Designing a nanobody against a HicB family antitoxin

The starting design is a 122-residue nanobody, modelled lying across strands, loops and a helical patch of its target, a type II toxin-antitoxin system HicB family antitoxin from Peptoniphilaceae.

Target sequence: MAISQDVKAYPIYLKKIDGFYAVWNDSIPIATQGKTLEEALYMAKDAIELMAYDAFCNGEKIIDPDENVETEDDYDFKNFVVCDLYRYVRLDNENKVKKNCTIPESLAKAAENRGINFSKVLTYALEKEMEMV

Starting nanobody: QVQLQESGGGLVQAGGSLRLSCAASGTDLRNDVTGWYRQAPGKERELVASINNHRRALYADSVKGRFTISRDNAKNTVYLQMNSLKPEDTAVYYCAVMEVRPKKKKKFKIYWGQGTQVTVSS

In silico complex, binder last:
Amino acid sequence: MAISQDVKAYPIYLKKIDGFYAVWNDSIPIATQGKTLEEALYMAKDAIELMAYDAFCNGEKIIDPDENVETEDDYDFKNFVVCDLYRYVRLDNENKVKKNCTIPESLAKAAENRGINFSKVLTYALEKEMEMV
Amino acid sequence: QVQLQESGGGLVQAGGSLRLSCAASGTDLRNDVTGWYRQAPGKERELVASINNHRRALYADSVKGRFTISRDNAKNTVYLQMNSLKPEDTAVYYCAVMEVRPKKKKKFKIYWGQGTQVTVSS
Repeated sequence: MAISQDVKAYPIYLKKIDGFYAVWNDSIPIATQGKTLEEALYMAKDAIELMAYDAFCNGEKIIDPDENVETEDDYDFKNFVVCDLYRYVRLDNENKVKKNCTIPESLAKAAENRGINFSKVLTYALEKEMEMV
Repeated sequence: QVQLQESGGGLVQAGGSLRLSCAASGTDLRNDVTGWYRQAPGKERELVASINNHRRALYADSVKGRFTISRDNAKNTVYLQMNSLKPEDTAVYYCAVMEVRPKKKKKFKIYWGQGTQVTVSS
């Protein structure tokens, strides 16, 4: 797929506390930390990519970066991390199984005529039913 | 009000094991970054292990392969399993929590437990 990489830069705030770096952003649901600046930046990228995966699984729009986001808290650095927003979606898609099921014939025909992806719809419905998202 | 209660410290011989627990109230640890830190006399406090809200764990190099951090969501508790303990692991161990911050007025804060002593004898 030509858009298998949706790459965006997200702002983050970092503060050094007692020999580690705390990382947060007040506009997206991430927080993390690292022993070094490099580790903290890597963990921030990972947390945002997981946030994107969670949004995808819930059928929700991935929260876009806001370059102008501010924080009310003291910080030592404002930095940007480059994130591959579909990284975990691609990794998950490598681990698929087949399941046989029966649905009403007229519904199946209508869905086929509309080009609906049965596997995708079923996957989302199951994730919702399991409250995973 | 976030409150943290550590337990499981004590005296153990080198090569032994301990399991530290950090039970939390006032926050849901599924939405937090939780870590274990330690401070030996005369040294700066250092990160030992942490687990974020996606269960990604980090470890200090000195404890990799020997220590394991985990979270029990039902008990709202984070654990540090410490195996193959060495005298240099002797320290006061602290649990700490950083809450995930949605857009809402909150001061950045790390909540600390009171600490639990781990002593490893030769």

Numbering runs sequentially along each chain, without an antibody scheme. The binder's CDR1 rests on target A31 to Q33, and CDR2 reaches the helix carrying target M43, D46 and L50. CDR3 spreads over target I17, A22, W24 and D73, with framework residues contributing nearby. Every structure and effect on binding here comes from a computer prediction, and none is measured.

Each round makes substitutions in the best design so far, called the reference.

1. M98L, R101D and K103D alter CDR3, where M98 lies against target A22 and T32, R101 forms a salt bridge with target D73, and K103 shares a backbone hydrogen bond with target D26. Is this variant better, worse or the same as the reference? Result: predicted to be worse. No reliable pose emerges. The new carboxylates might repel the target's aspartates, but this round cannot separate the three changes.

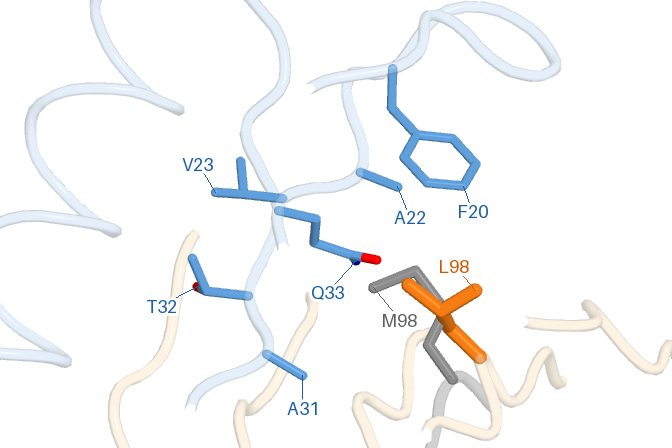
M98L beside target A22, T32 and Q33, with the old side chain gray, the new one orange and target residues blue. Each close-up shows one of several predicted models, with close polar atoms joined by dashes; the description keeps to bonds found in a majority of the models.

2. Binder S50 hydrogen-bonds to target Q33, N52 grazes target A31, T32 and M43, and R101 pairs with target D73. Are S50E, N52H and R101K tolerated without loss of affinity? Result: no, predicted affinity falls sharply. The binder cannot be placed with confidence. Larger CDR2 side chains may crowd the interface, though no contacts are available to confirm it.

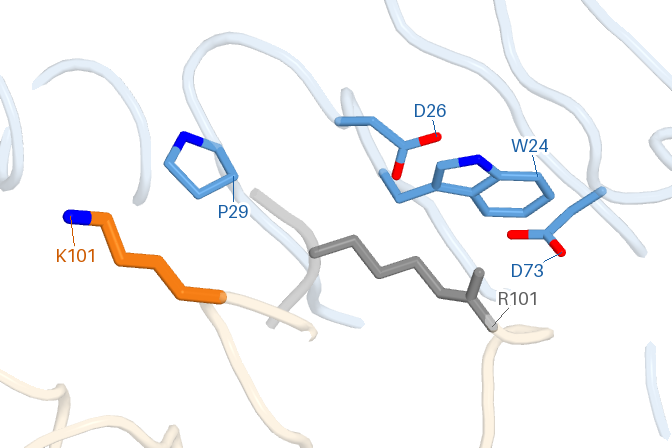
R101K with target W24, D26, P29 and D73.

3. Binder V33, in CDR1, sits against target A31, T32 and Q33. Does V33T improve complementarity? Result: no, predicted binding is about the same, and the reference stays. Threonine hydrogen-bonds to the backbone of target A31, while binder S50 loses its bond to target Q33 and some packing disappears. The gains and losses plausibly cancel.

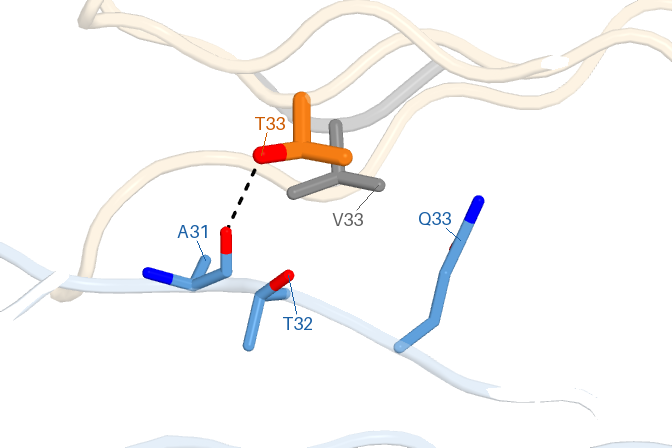
V33T beside target A31, T32 and Q33.

4. In CDR2, N53 brushes target P29 and A31, R56 bridges to target D46 and contacts L50 and Y88, and binder L58 leans on target E39 and M43. How do N53R, R56E and L58S alter recognition? Result: predicted recognition becomes far worse. There is no dependable pose to inspect. Placing glutamate near target D46 could turn attraction into repulsion, although either accompanying substitution may also matter.

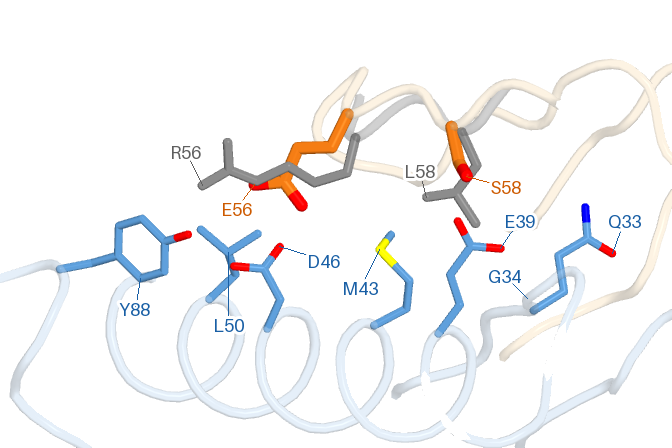
R56E and L58S, laid onto the earlier design's pose, with target E39, M43, D46, L50 and Y88.

5. M98L now comes alone, replacing the methionine that rests on target A22 and T32. Is it better, worse or the same as the reference? Result: worse, by prediction. The pose is again uncertain. Both residues are hydrophobic, so shape is the likely issue: branched leucine may not fit where flexible methionine does. This substitution could be enough to explain round 1.

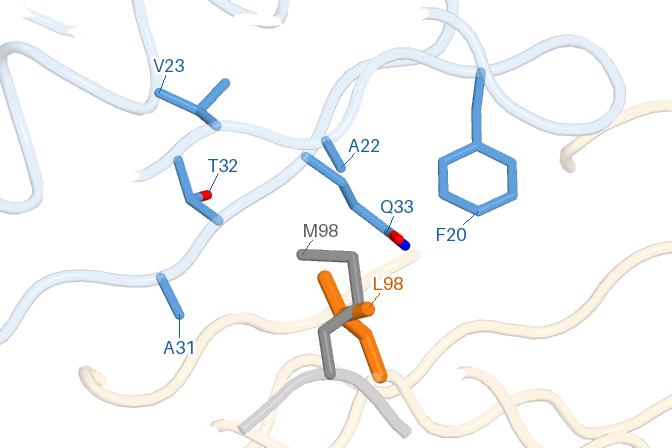
M98L among target F20, A22, A31, T32 and Q33.

6. Binder L58 contacts target E39 and M43, E99 skims target A31, and R101 pairs with target D73. Are L58I, E99Q and R101S tolerated? Result: yes, with expected affinity about unchanged, though they are not carried forward. I58 adds packing against target Q33 and G34, Q99 has no lasting contact, and S101 only brushes target D26. Either the lost salt bridge is dispensable or the extra packing offsets it.

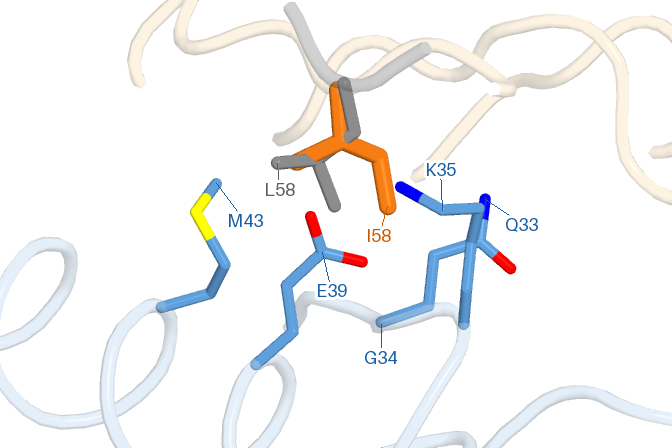
L58I with target Q33, G34, E39 and M43.

7. Binder R30, in CDR1, has no stable contact with the target. Does R30K improve the fit? Result: no, computed binding is essentially unchanged, and the reference stands. Lysine also stays clear of the target, although binder M98 picks up target A31. Keeping the same charge outside the interface probably changes little.

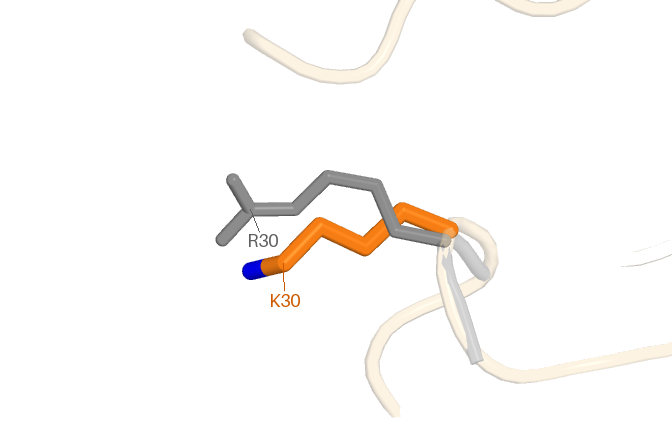
R30K, with the old binder laid onto the new pose and no target residue close enough to draw.

8. K103D alone reverses the charge of a CDR3 residue whose backbone bonds to that of target D26. How does it alter recognition? Result: predicted recognition stays about the same, and the substitution is not kept. D103 only grazes target D26, and binder L47 loses touch with target K35. Neither the lysine's charge nor its backbone bond appears essential.

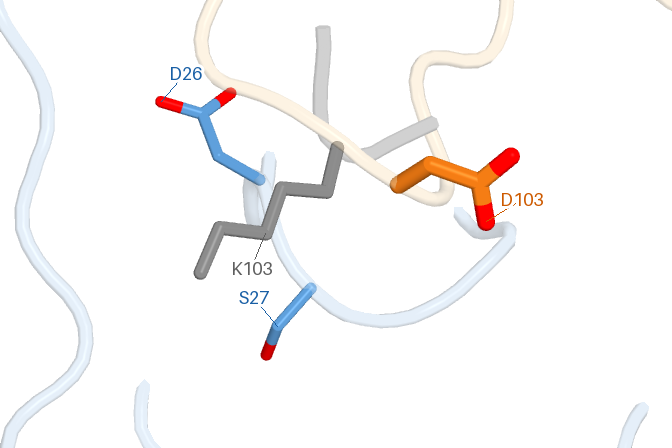
K103D next to target D26 and S27.

9. V33T, H54F and K106R span the binder's three loops. V33 covers target A31 to Q33, H54 touches target L50, and K106 hardly reaches target D73. Is the variant better, worse or the same? Result: predicted to be better, so all three enter the new reference. F54 spreads across target L50, M51 and D54, T33 bonds to the backbone of target A31, and R106 makes no steady contact. Framework E44 also gains a salt bridge to target K35. Since V33T alone is neutral, phenylalanine covering a largely hydrophobic helical patch is a plausible explanation, but its effect is not isolated.

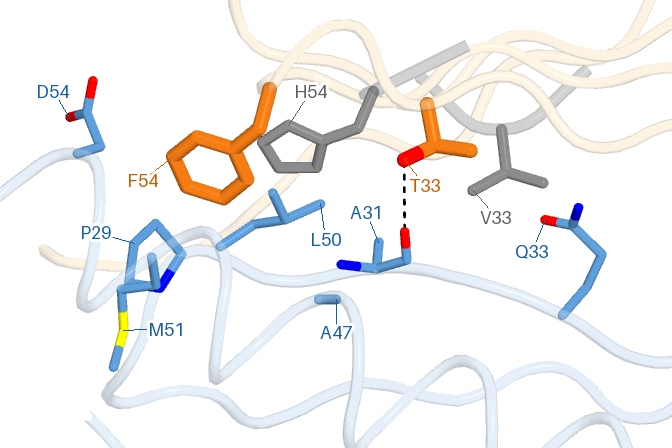
H54F and V33T with target A31, Q33, L50, M51 and D54.

10. F54A removes the binder ring lying on target L50, M51 and D54. Is it tolerated without loss of affinity? Result: no, modelled affinity drops, so F54 stays. The pose shifts, A54 contacts target A47 and L50, and binder E44 loses its salt bridge. A methyl group seems too small to cover this patch, which supports a role for the ring.

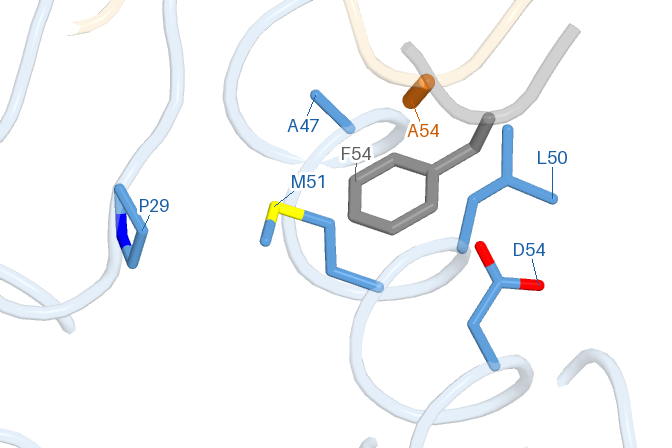
F54A beside target A47, L50, M51 and D54.

11. In the reference, binder R30 and N31 make no lasting target contact, while R56 rests against target L50. Do R30K, N31G and R56T improve complementarity? Result: no, predicted binding worsens. K30 and G31 remain out of contact, T56 hydrogen-bonds to target D46, and the bridge from binder E44 to target K35 disappears. Losing arginine's reach and charge may be the cost, though glycine could also loosen CDR1.

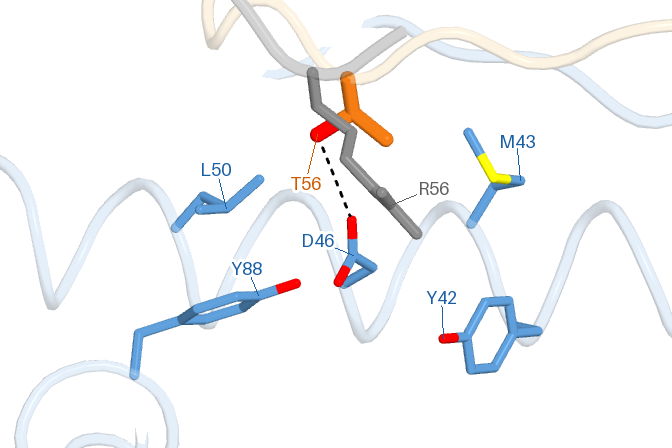
R56T with target Y42, M43, D46, L50 and Y88.

12. Binder R30 and D32 have no steady partners on the target, and K107, in CDR3, just brushes target D73. How do R30K, D32S and K107R alter recognition? Result: predicted recognition improves, and all three join the reference. R107 forms a salt bridge with target D73, lies against target E72 and hydrogen-bonds to its backbone. Binder R56 regains a bond to target Y88. Arginine's broad, charged tip probably suits this acidic loop, although K30 and S32, still out of contact, could help indirectly.

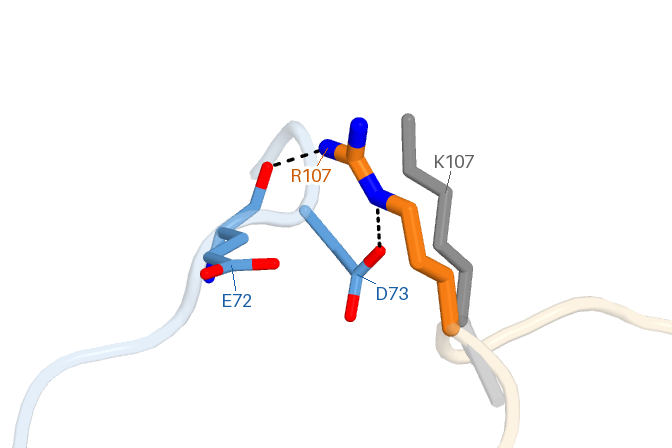
K107R beside target E72 and D73.

13. Binder M98 now sits on target A31, T32 and Q33, while N31 and K104 lack stable contacts. Is the N31G, M98L and K104E variant better, worse or the same as the reference? Result: far worse in the prediction. The pose shifts, L98 keeps only target Q33, and binder N53 loses its bond to the backbone of target P29. G31 and E104 find no steady partner. The leucine echoes round 5, but a looser CDR1 or added negative charge may contribute.

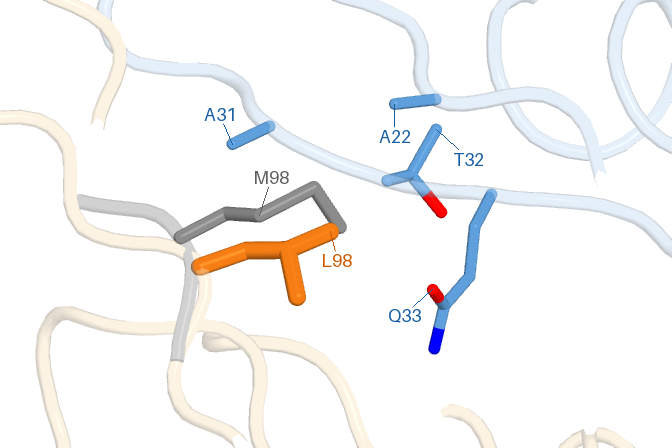
M98L with target A22, A31, T32 and Q33.

14. Binder N53 bonds to the backbone of target P29, M98 covers target A31 to Q33, and K104 has no settled contact. Are N53M, M98Y and K104Y tolerated? Result: no, computed affinity falls steeply. No trustworthy pose is found. Methionine cannot reproduce asparagine's side-chain hydrogen bonding, and tyrosine may be too bulky at position 98, but neither idea is tested alone.

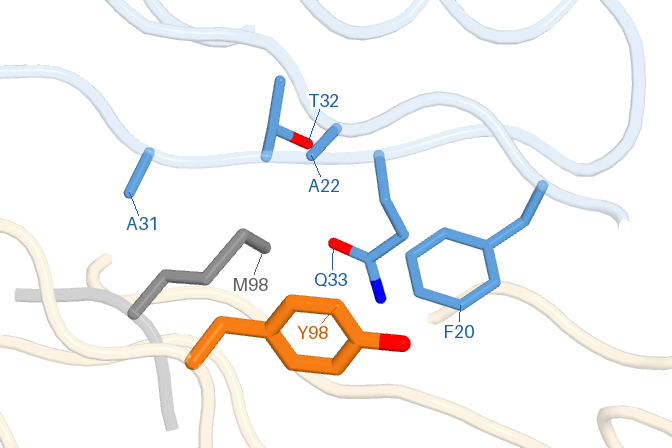
M98Y among target F20, A22, A31, T32 and Q33.

15. Binder R56 currently forms a salt bridge with target D46 and a hydrogen bond with target Y88. Does R56T alone improve complementarity? Result: no, predicted binding is far worse. Threonine touches target M43 and hydrogen-bonds to D46, but both the salt bridge and the link to target Y88 are gone. A short, neutral side chain apparently cannot stand in for a long, positive one here.

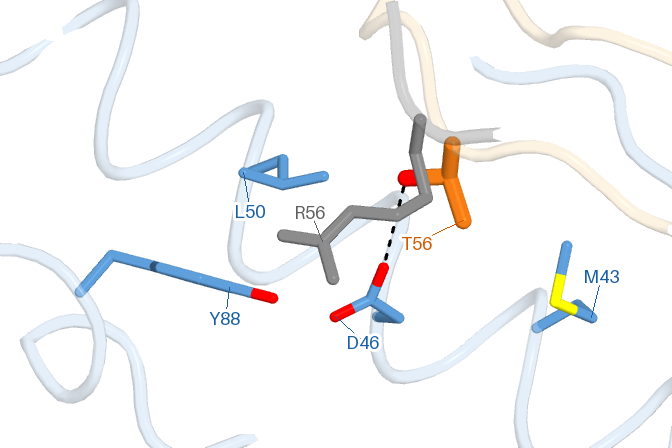
R56T beside target M43, D46, L50 and Y88.

16. Binder T33 hydrogen-bonds to the backbone of target A31. How does T33F alter recognition? Result: modelled recognition improves, and the variant becomes the reference. F33 lies across target A31, T32 and Q33, while binder S50 and R56 lose their hydrogen bonds to target Q33 and Y88, respectively. The ring meets the same residues as the original valine, perhaps covering them fully enough to outweigh those losses.

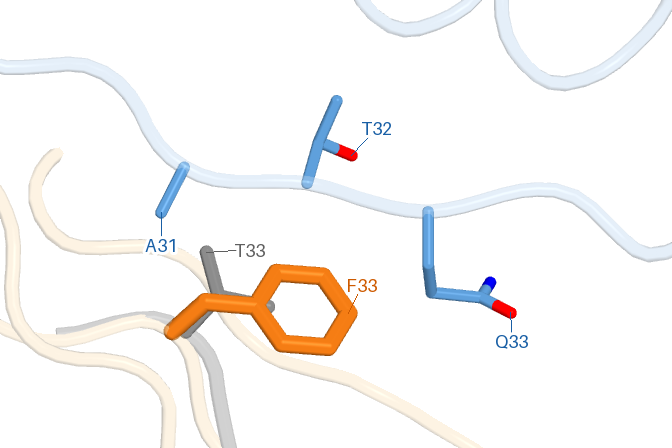
T33F with target A31, T32 and Q33.

The best design overall comes from round 16 and is predicted to bind far better than the start, with a confidently modelled interface. It carries R30K, D32S, V33F, H54F, K106R and K107R.

Final nanobody: QVQLQESGGGLVQAGGSLRLSCAASGTDLKNSFTGWYRQAPGKERELVASINNFRRALYADSVKGRFTISRDNAKNTVYLQMNSLKPEDTAVYYCAVMEVRPKKKRRFKIYWGQGTQVTVSS

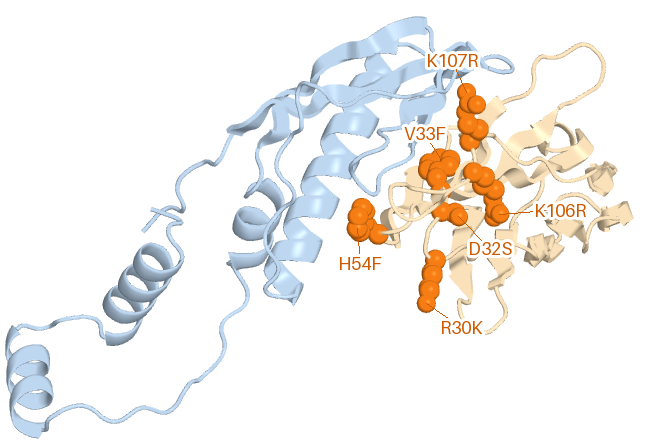
The whole final complex, with the target pale blue, the binder pale orange and side chains that differ from the start as orange spheres.

So what does this target want? The predictions favor phenylalanine at binder position 33, over target A31 to Q33, and at position 54, over target L50, M51 and D54. They favor flexible methionine at binder position 98 and arginine at 56, facing target D46. Arginine at binder position 107 also appears to suit target E72 and D73, though it is only tested alongside other substitutions. Binder Y37, V100, F108 and I110 supply further packing but are never varied.

The predictions argue against leucine at binder position 98, alanine at 54 and threonine at 56. Tyrosine at 98, glutamate at 56 and larger residues at 50, 52 or 53 also fare badly, but are tried only in combinations. Binder positions 30 and 103 tolerate the single substitutions tried. Overall, the modelled interface rewards aromatic cover at positions 33 and 54, an unbranched side chain at 98, and long, positive side chains that reach the target's aspartates.